Shaping a nanobody against the roco10 RGS domain

The starting design is a 115-residue nanobody with no reliably predicted position on its target, the RGS domain of the probable inactive serine/threonine-protein kinase roco10 from Dictyostelium discoideum.

Target sequence: MVVLNNKQSTTYKAFYTHMQSEFNEENLMFYEAIKTFKSLPNQTPDDREIIKIQSKKIYQVFIGENAPKEINLPFLLKKELKNKIDFPDGPSVTVFNDTLTFVISSIEDSFHRFKFTVPTTNKNG

Starting nanobody: QLQLVESGGGLVQAGGSMRLSCAASRNISNLIMGWHRQAPGKQRELVAKIHRIYPSYADSVKGRFTISRDNTKNTVYLQMNSLKVEDTAVYYCAARDKSINTRYWGQGTQVTVSS

This is the structural model for those sequences.
Amino acid sequence: MVVLNNKQSTTYKAFYTHMQSEFNEENLMFYEAIKTFKSLPNQTPDDREIIKIQSKKIYQVFIGENAPKEINLPFLLKKELKNKIDFPDGPSVTVFNDTLTFVISSIEDSFHRFKFTVPTTNKNG
Amino acid sequence: QLQLVESGGGLVQAGGSMRLSCAASRNISNLIMGWHRQAPGKQRELVAKIHRIYPSYADSVKGRFTISRDNTKNTVYLQMNSLKVEDTAVYYCAARDKSINTRYWGQGTQVTVSS
Repeated sequence: MVVLNNKQSTTYKAFYTHMQSEFNEENLMFYEAIKTFKSLPNQTPDDREIIKIQSKKIYQVFIGENAPKEINLPFLLKKELKNKIDFPDGPSVTVFNDTLTFVISSIEDSFHRFKFTVPTTNKNG
Repeated sequence: QLQLVESGGGLVQAGGSMRLSCAASRNISNLIMGWHRQAPGKQRELVAKIHRIYPSYADSVKGRFTISRDNTKNTVYLQMNSLKVEDTAVYYCAARDKSINTRYWGQGTQVTVSS
């Protein structure tokens, strides 16, 4: 989704407000968190340890039992993700890719509704 | 089916305080509960929400408003302190059931802050 490429745009901010009206802004927060997570360096053992720690934090915040910013995921996705994160060697930076695909689909549904709540993209006509 | 009924609105002086209540027709413990407001000529905006024990606030109200819930009474509260004229709006209670992706709205209660 092109709108997600620029967090500073007026369209992004309006879409975020729309997501808040649906109580769905956690999906955007998750998307942004994964974008940052996937950019983590992965060259050294210290890098691998950081990836492990950050993956557990993301899981705790968005996915796990009593997550404060819980996103809506099928139980099987949660379970598979938990198993990969808890591997002794830790996960890769791609560990959230399947979850991200699911969340992007939800964000796209919200964006479709958002388009119908505003006049054409040229609002100032 | 969920019915939400707001109460506690009215007229208040700037700098004053007011507490809104939202009574739900059934158990709310698994719902995201929240408050939105709509000033004349403006879009409805999120003021505060609470998911389980975790509140979240719009920047314009942080430090002044507090959301809370009493699941045993199926009630959500919004404590509004240090009220400003720009807080004048109709305040709506809202709920979301993420499991069925359904939203519920109350009818609204007017809050008017006079200078």

Every structure here, like every gain, loss or tie, is computed rather than measured. Numbering runs sequentially along each chain, without an antibody scheme. Substitutions are always in the binder, and each candidate is compared with its parent, the best design so far.

G34N adds an amide side chain at a CDR1 glycine whose contacts are unknown. Is the predicted binding stronger, weaker or unchanged?

Result: Weaker. This candidate also lacks a dependable pose, so no contact explains the loss.

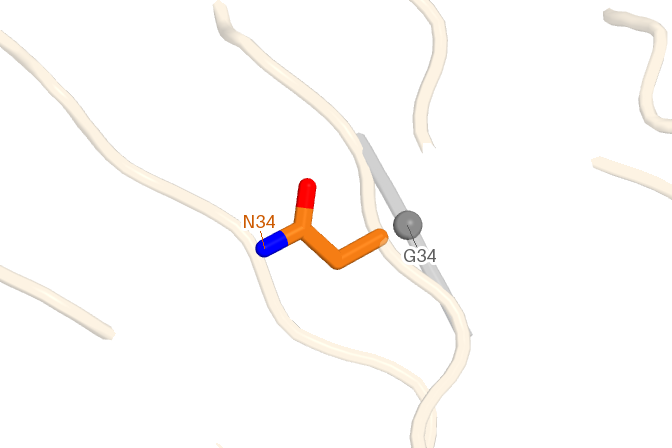
G34N, with the old binder overlaid on the new pose, the old residue gray and the new orange; target residues, blue in close-ups, are too distant to appear. Dashes in these pictures mark polar contacts in a single prediction; the discussion ignores those that don't recur across predictions.

Y54V trades a CDR2 tyrosine, its partners also unknown, for a small branched side chain. Does binding get better or worse?

Result: Most likely neither, by the prediction. V54 is modelled against target N66 and P68, but the parent stays.

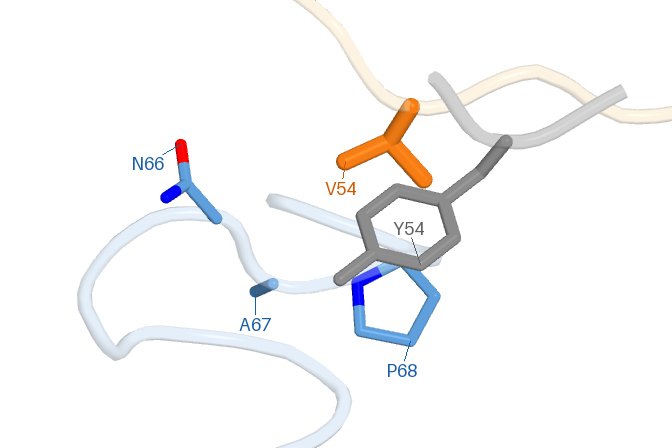
Y54V beside target N66, A67 and P68.

M33N makes a CDR1 methionine with no established contacts shorter and polar. Is the binder improved?

Result: It appears not; predicted binding hardly changes, and the placement remains uncertain.

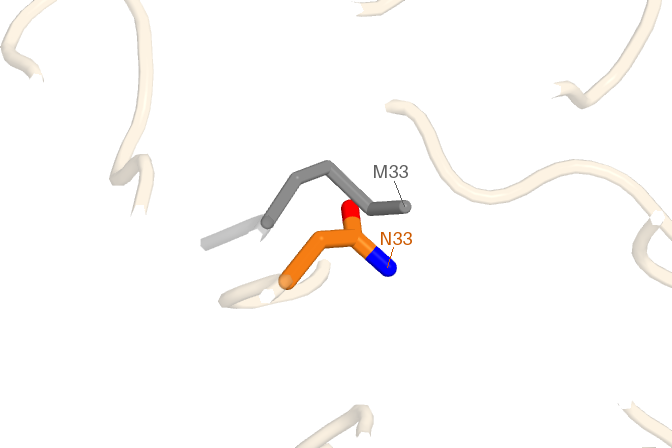
M33N, with no target residue near enough to draw.

A94L/R96Q enlarges one CDR3 residue and removes the charge of another, neither yet placed on the target. Does this candidate outperform the parent?

Result: No, it is predicted to underperform. No clear pose emerges, and the effects of the two substitutions cannot be separated.

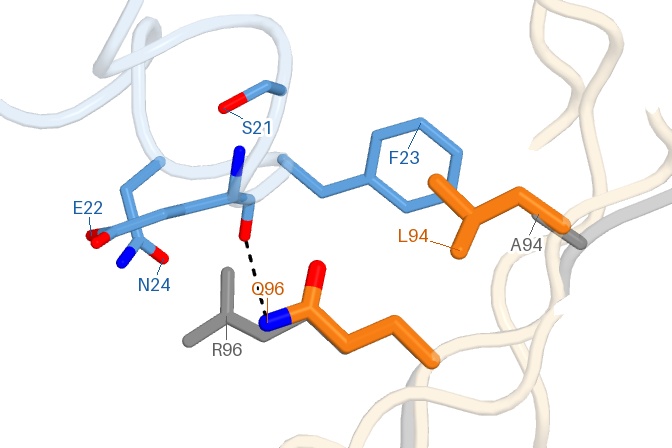
A94L/R96Q with target S21, E22, F23 and N24.

Y54F/K98Q removes a hydroxyl in CDR2 and a positive charge in CDR3, again from the unplaced starting design. Is this a stronger binder, a weaker one or no different?

Result: Stronger, as computed, and it becomes the parent. The nanobody now has a credible pose, with F54 against target N66, A67 and P68, and Q98 against target N72. Both meet the same target loop, and either could account for the gain.

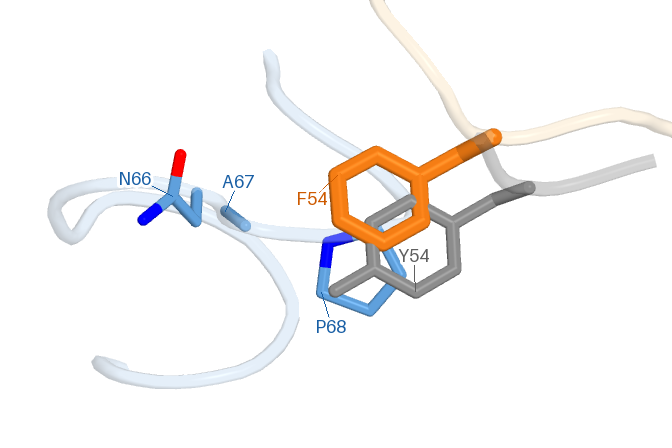
Y54F with target N66, A67 and P68.

R96Q/Q98Y alters two CDR3 contacts. Binder R96 hydrogen-bonds to the backbone of target E22 and lies along E22, F23 and N24, while binder Q98 touches target N72. Does binding get better or worse?

Result: Much worse, in the prediction, and the pose becomes unreliable. Glutamine may lack arginine's reach, or tyrosine may crowd the target loop.

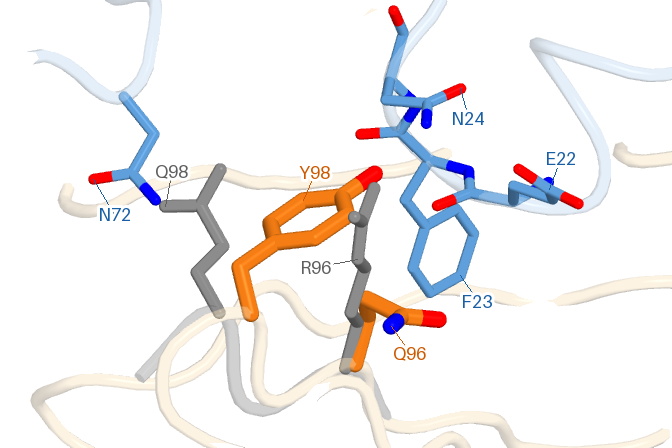
R96Q/Q98Y overlaid on the parent's pose, with target E22, F23, N24 and N72.

R103F replaces a CDR3 arginine that hydrogen-bonds to the backbone of target S21 and rests against E22. Does it improve the binder?

Result: It appears so, by a large predicted margin, and it is carried forward. F103 contacts target E22 and F23. Elsewhere, binder H36 gains a hydrogen bond to the target's S21 backbone, and binder N101 gains one to target S106. Aromatic packing around F23 probably suits this patch better, with H36 taking over the backbone bond.

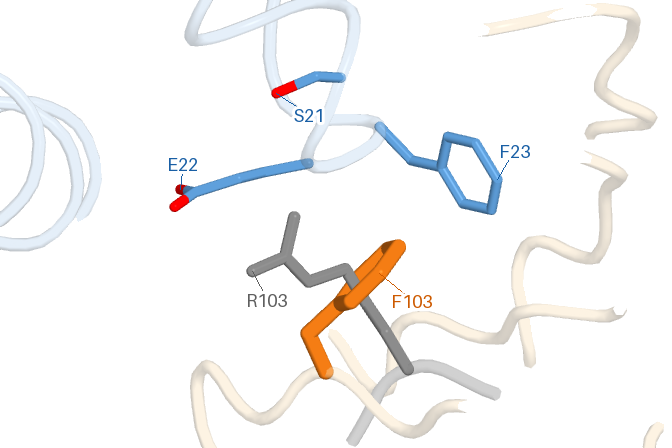
R103F with target S21, E22 and F23.

H51L replaces a CDR2 histidine that touches target E70 and hydrogen-bonds to its backbone. Does this candidate outperform the parent?

Result: Yes, it is predicted to, and it becomes the new parent. L51 gives up the hydrogen bond but fits against target E26, K69 and E70. Although charged at their tips, these residues have hydrocarbon stems that plausibly welcome leucine.

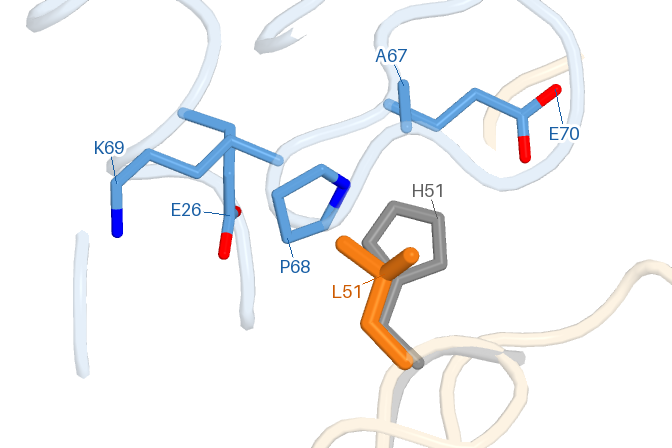
H51L among target E26, A67, P68, K69 and E70.

R52K keeps the charge of a CDR2 arginine that forms a salt bridge with target E70. Is the expected binding stronger, weaker or unchanged?

Result: Essentially unchanged, so arginine stays. K52 preserves the bridge and adds a hydrogen bond to the backbone of target E65, while binder H36 settles against target S21. Either positive side chain seems adequate.

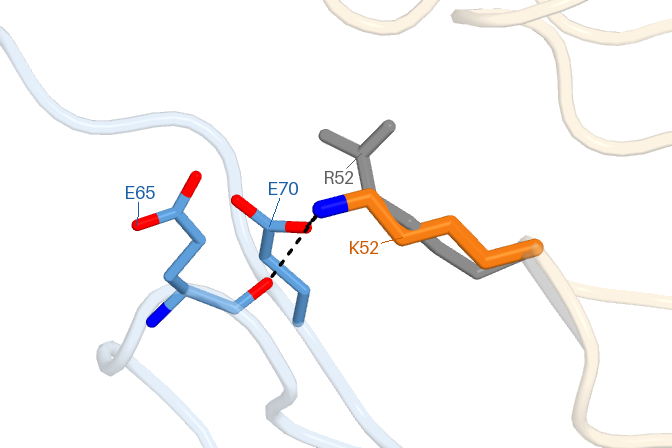
R52K with target E65 and E70.

A94G removes the CDR3 methyl group that sits against target F23. Does binding get better or worse?

Result: Far worse, as modelled. G94 only grazes F23. Binder F103 also loses its contact with that ring, though binder W105 gains one, and binder Q98 loses a hydrogen bond it had to the target's E70 backbone. The methyl probably helps seat F23, and glycine's flexibility may loosen CDR3.

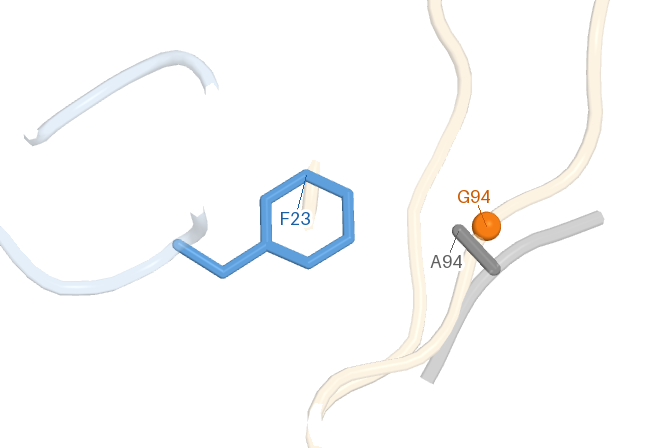
A94G beside target F23.

L51R/Q98S replaces the leucine lying against target E26, K69 and E70, and shortens the glutamine that touches target N72 and bonds to the E70 backbone. Is the binder improved?

Result: It appears not; predicted binding worsens. R51 forms a salt bridge with target E26 and a hydrogen bond to the E70 backbone, but leaves K69. S98 keeps only the N72 contact. Binder H36 and N101 add contacts with target S21 and D109, respectively, yet these gains apparently fail to offset what is lost.

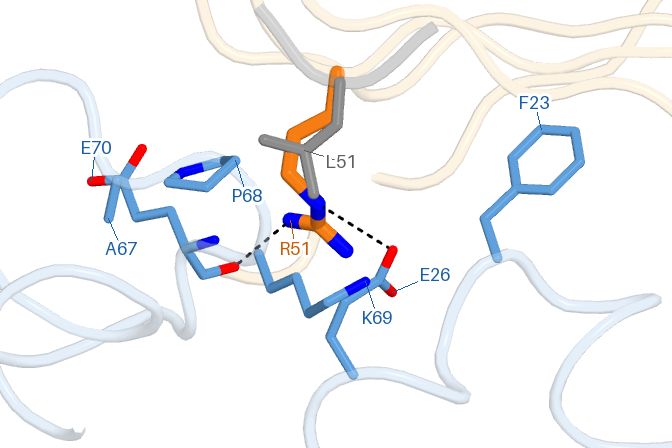
L51R with target F23, E26 and A67 through E70.

F54I/A94W replaces the ring resting on target N66 and P68, and puts a large ring in place of the alanine touching target F23. Does this candidate outperform the parent?

Result: No, it is predicted to fall far short, with no trustworthy pose. Tryptophan may fill the space F23 needs, although isoleucine could contribute too.

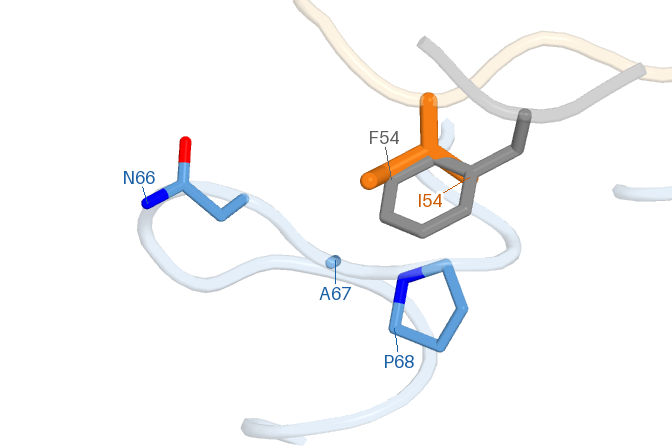
F54I with target N66, A67 and P68.

G34R puts a long, charged side chain on a glycine that now just brushes target F23. Does that make a stronger binder, a weaker one or no difference?

Result: A much weaker one, as computed, and its placement is uncertain. Since asparagine also fares poorly here, glycine may be leaving necessary room for F23 or for the nanobody's own fold.

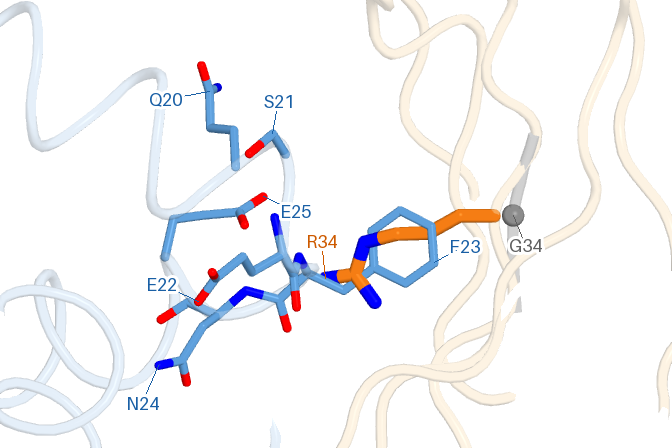
G34R overlaid on the parent's pose, with target Q20 through E25.

A94Y, on its own, swaps the methyl touching target F23 for a phenolic side chain. Does binding get better or worse?

Result: Much worse, by the prediction, with no settled pose. Crowding is the likely cause, consistent with the candidates carrying leucine or tryptophan here, while glycine seems too small.

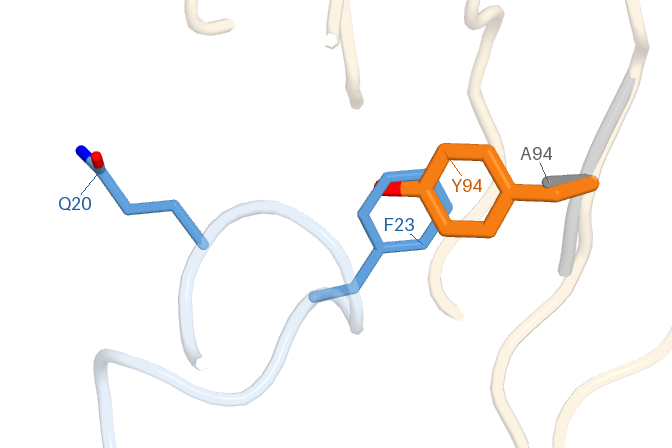
A94Y overlaid on the parent's pose, with target Q20 and F23.

L51R, now alone, replaces the leucine contacting target E26, K69 and E70. Does it improve the binder?

Result: It appears not; predicted binding worsens sharply. R51 touches all three residues, adding a salt bridge to E26 and a hydrogen bond to the E70 backbone, but binder Q98 loses its own bond to that backbone. Arginine may compete with Q98, and stripping water from its charge may cost more than the bridge returns.

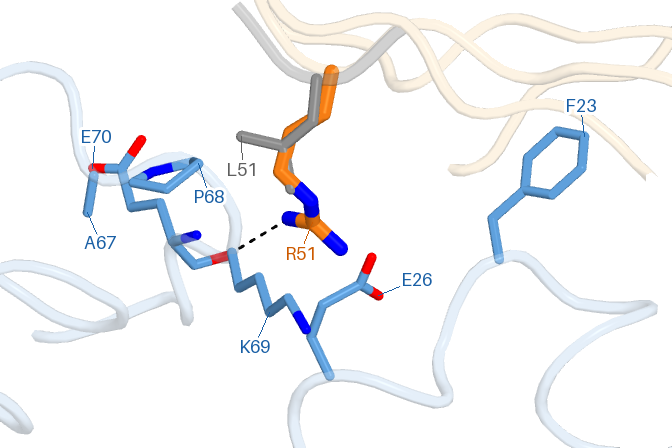
L51R among target F23, E26, A67, P68, K69 and E70.

F54Y restores the hydroxyl to the ring lying on target N66 and P68. Does this candidate outperform the parent?

Result: No, they are predicted to perform alike, and phenylalanine stays. Y54 adds contact with target A67 and a hydrogen bond to the N66 backbone, without evident benefit. This suggests that K98Q drives the earlier paired gain, though the surrounding sequence has since changed.

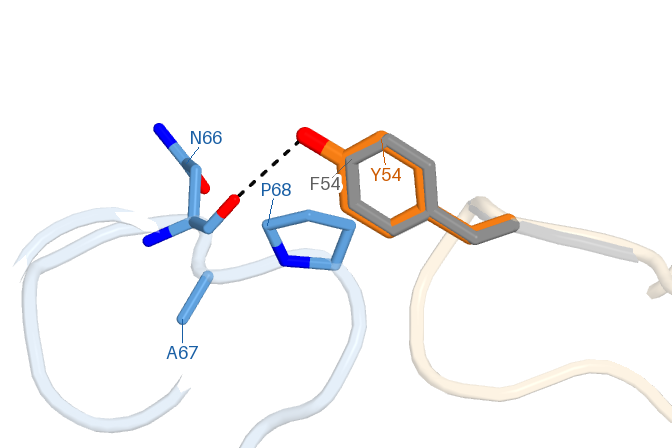
F54Y with target N66, A67 and P68.

The best design overall carries H51L/Y54F/K98Q/R103F. It has a confidently modelled interface and is predicted to bind far better than the start.

Final sequence: QLQLVESGGGLVQAGGSMRLSCAASRNISNLIMGWHRQAPGKQRELVAKILRIFPSYADSVKGRFTISRDNTKNTVYLQMNSLKVEDTAVYYCAARDQSINTFYWGQGTQVTVSS

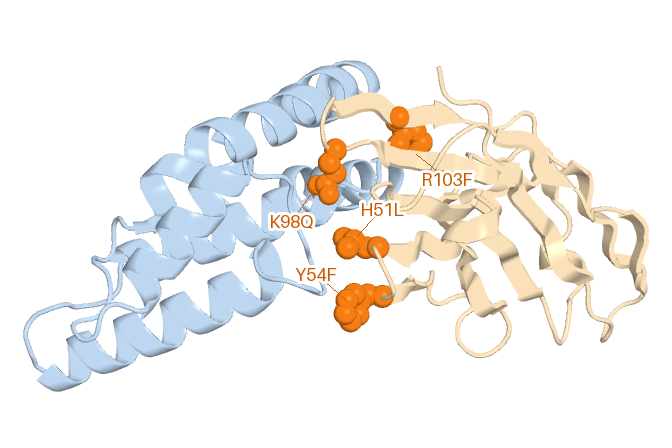
The final complex, with the target pale blue, the binder pale orange and the substituted side chains as orange spheres.

The predictions favor a binder that closely surrounds target F23, here using I32, H36, L46, K49, A94, R96 and F103. They prefer phenylalanine to arginine at binder position 103, with alanine at 94 and glycine at 34. Polar contacts border this pocket: binder H36 and R96 bond to the backbones of target S21 and E22, and binder K49 pairs with target E25 and E26, though none of these three binder residues is tested alone.

Along the target loop from N66 to N72, the favored binder has leucine at 51, a positive side chain at 52 facing target E70, and glutamine at 98, while position 54 accepts either phenylalanine or tyrosine. The predictions argue against adding bulk at 34 or 94, removing the methyl at 94, and placing arginine at 51, however inviting the target's nearby glutamates look.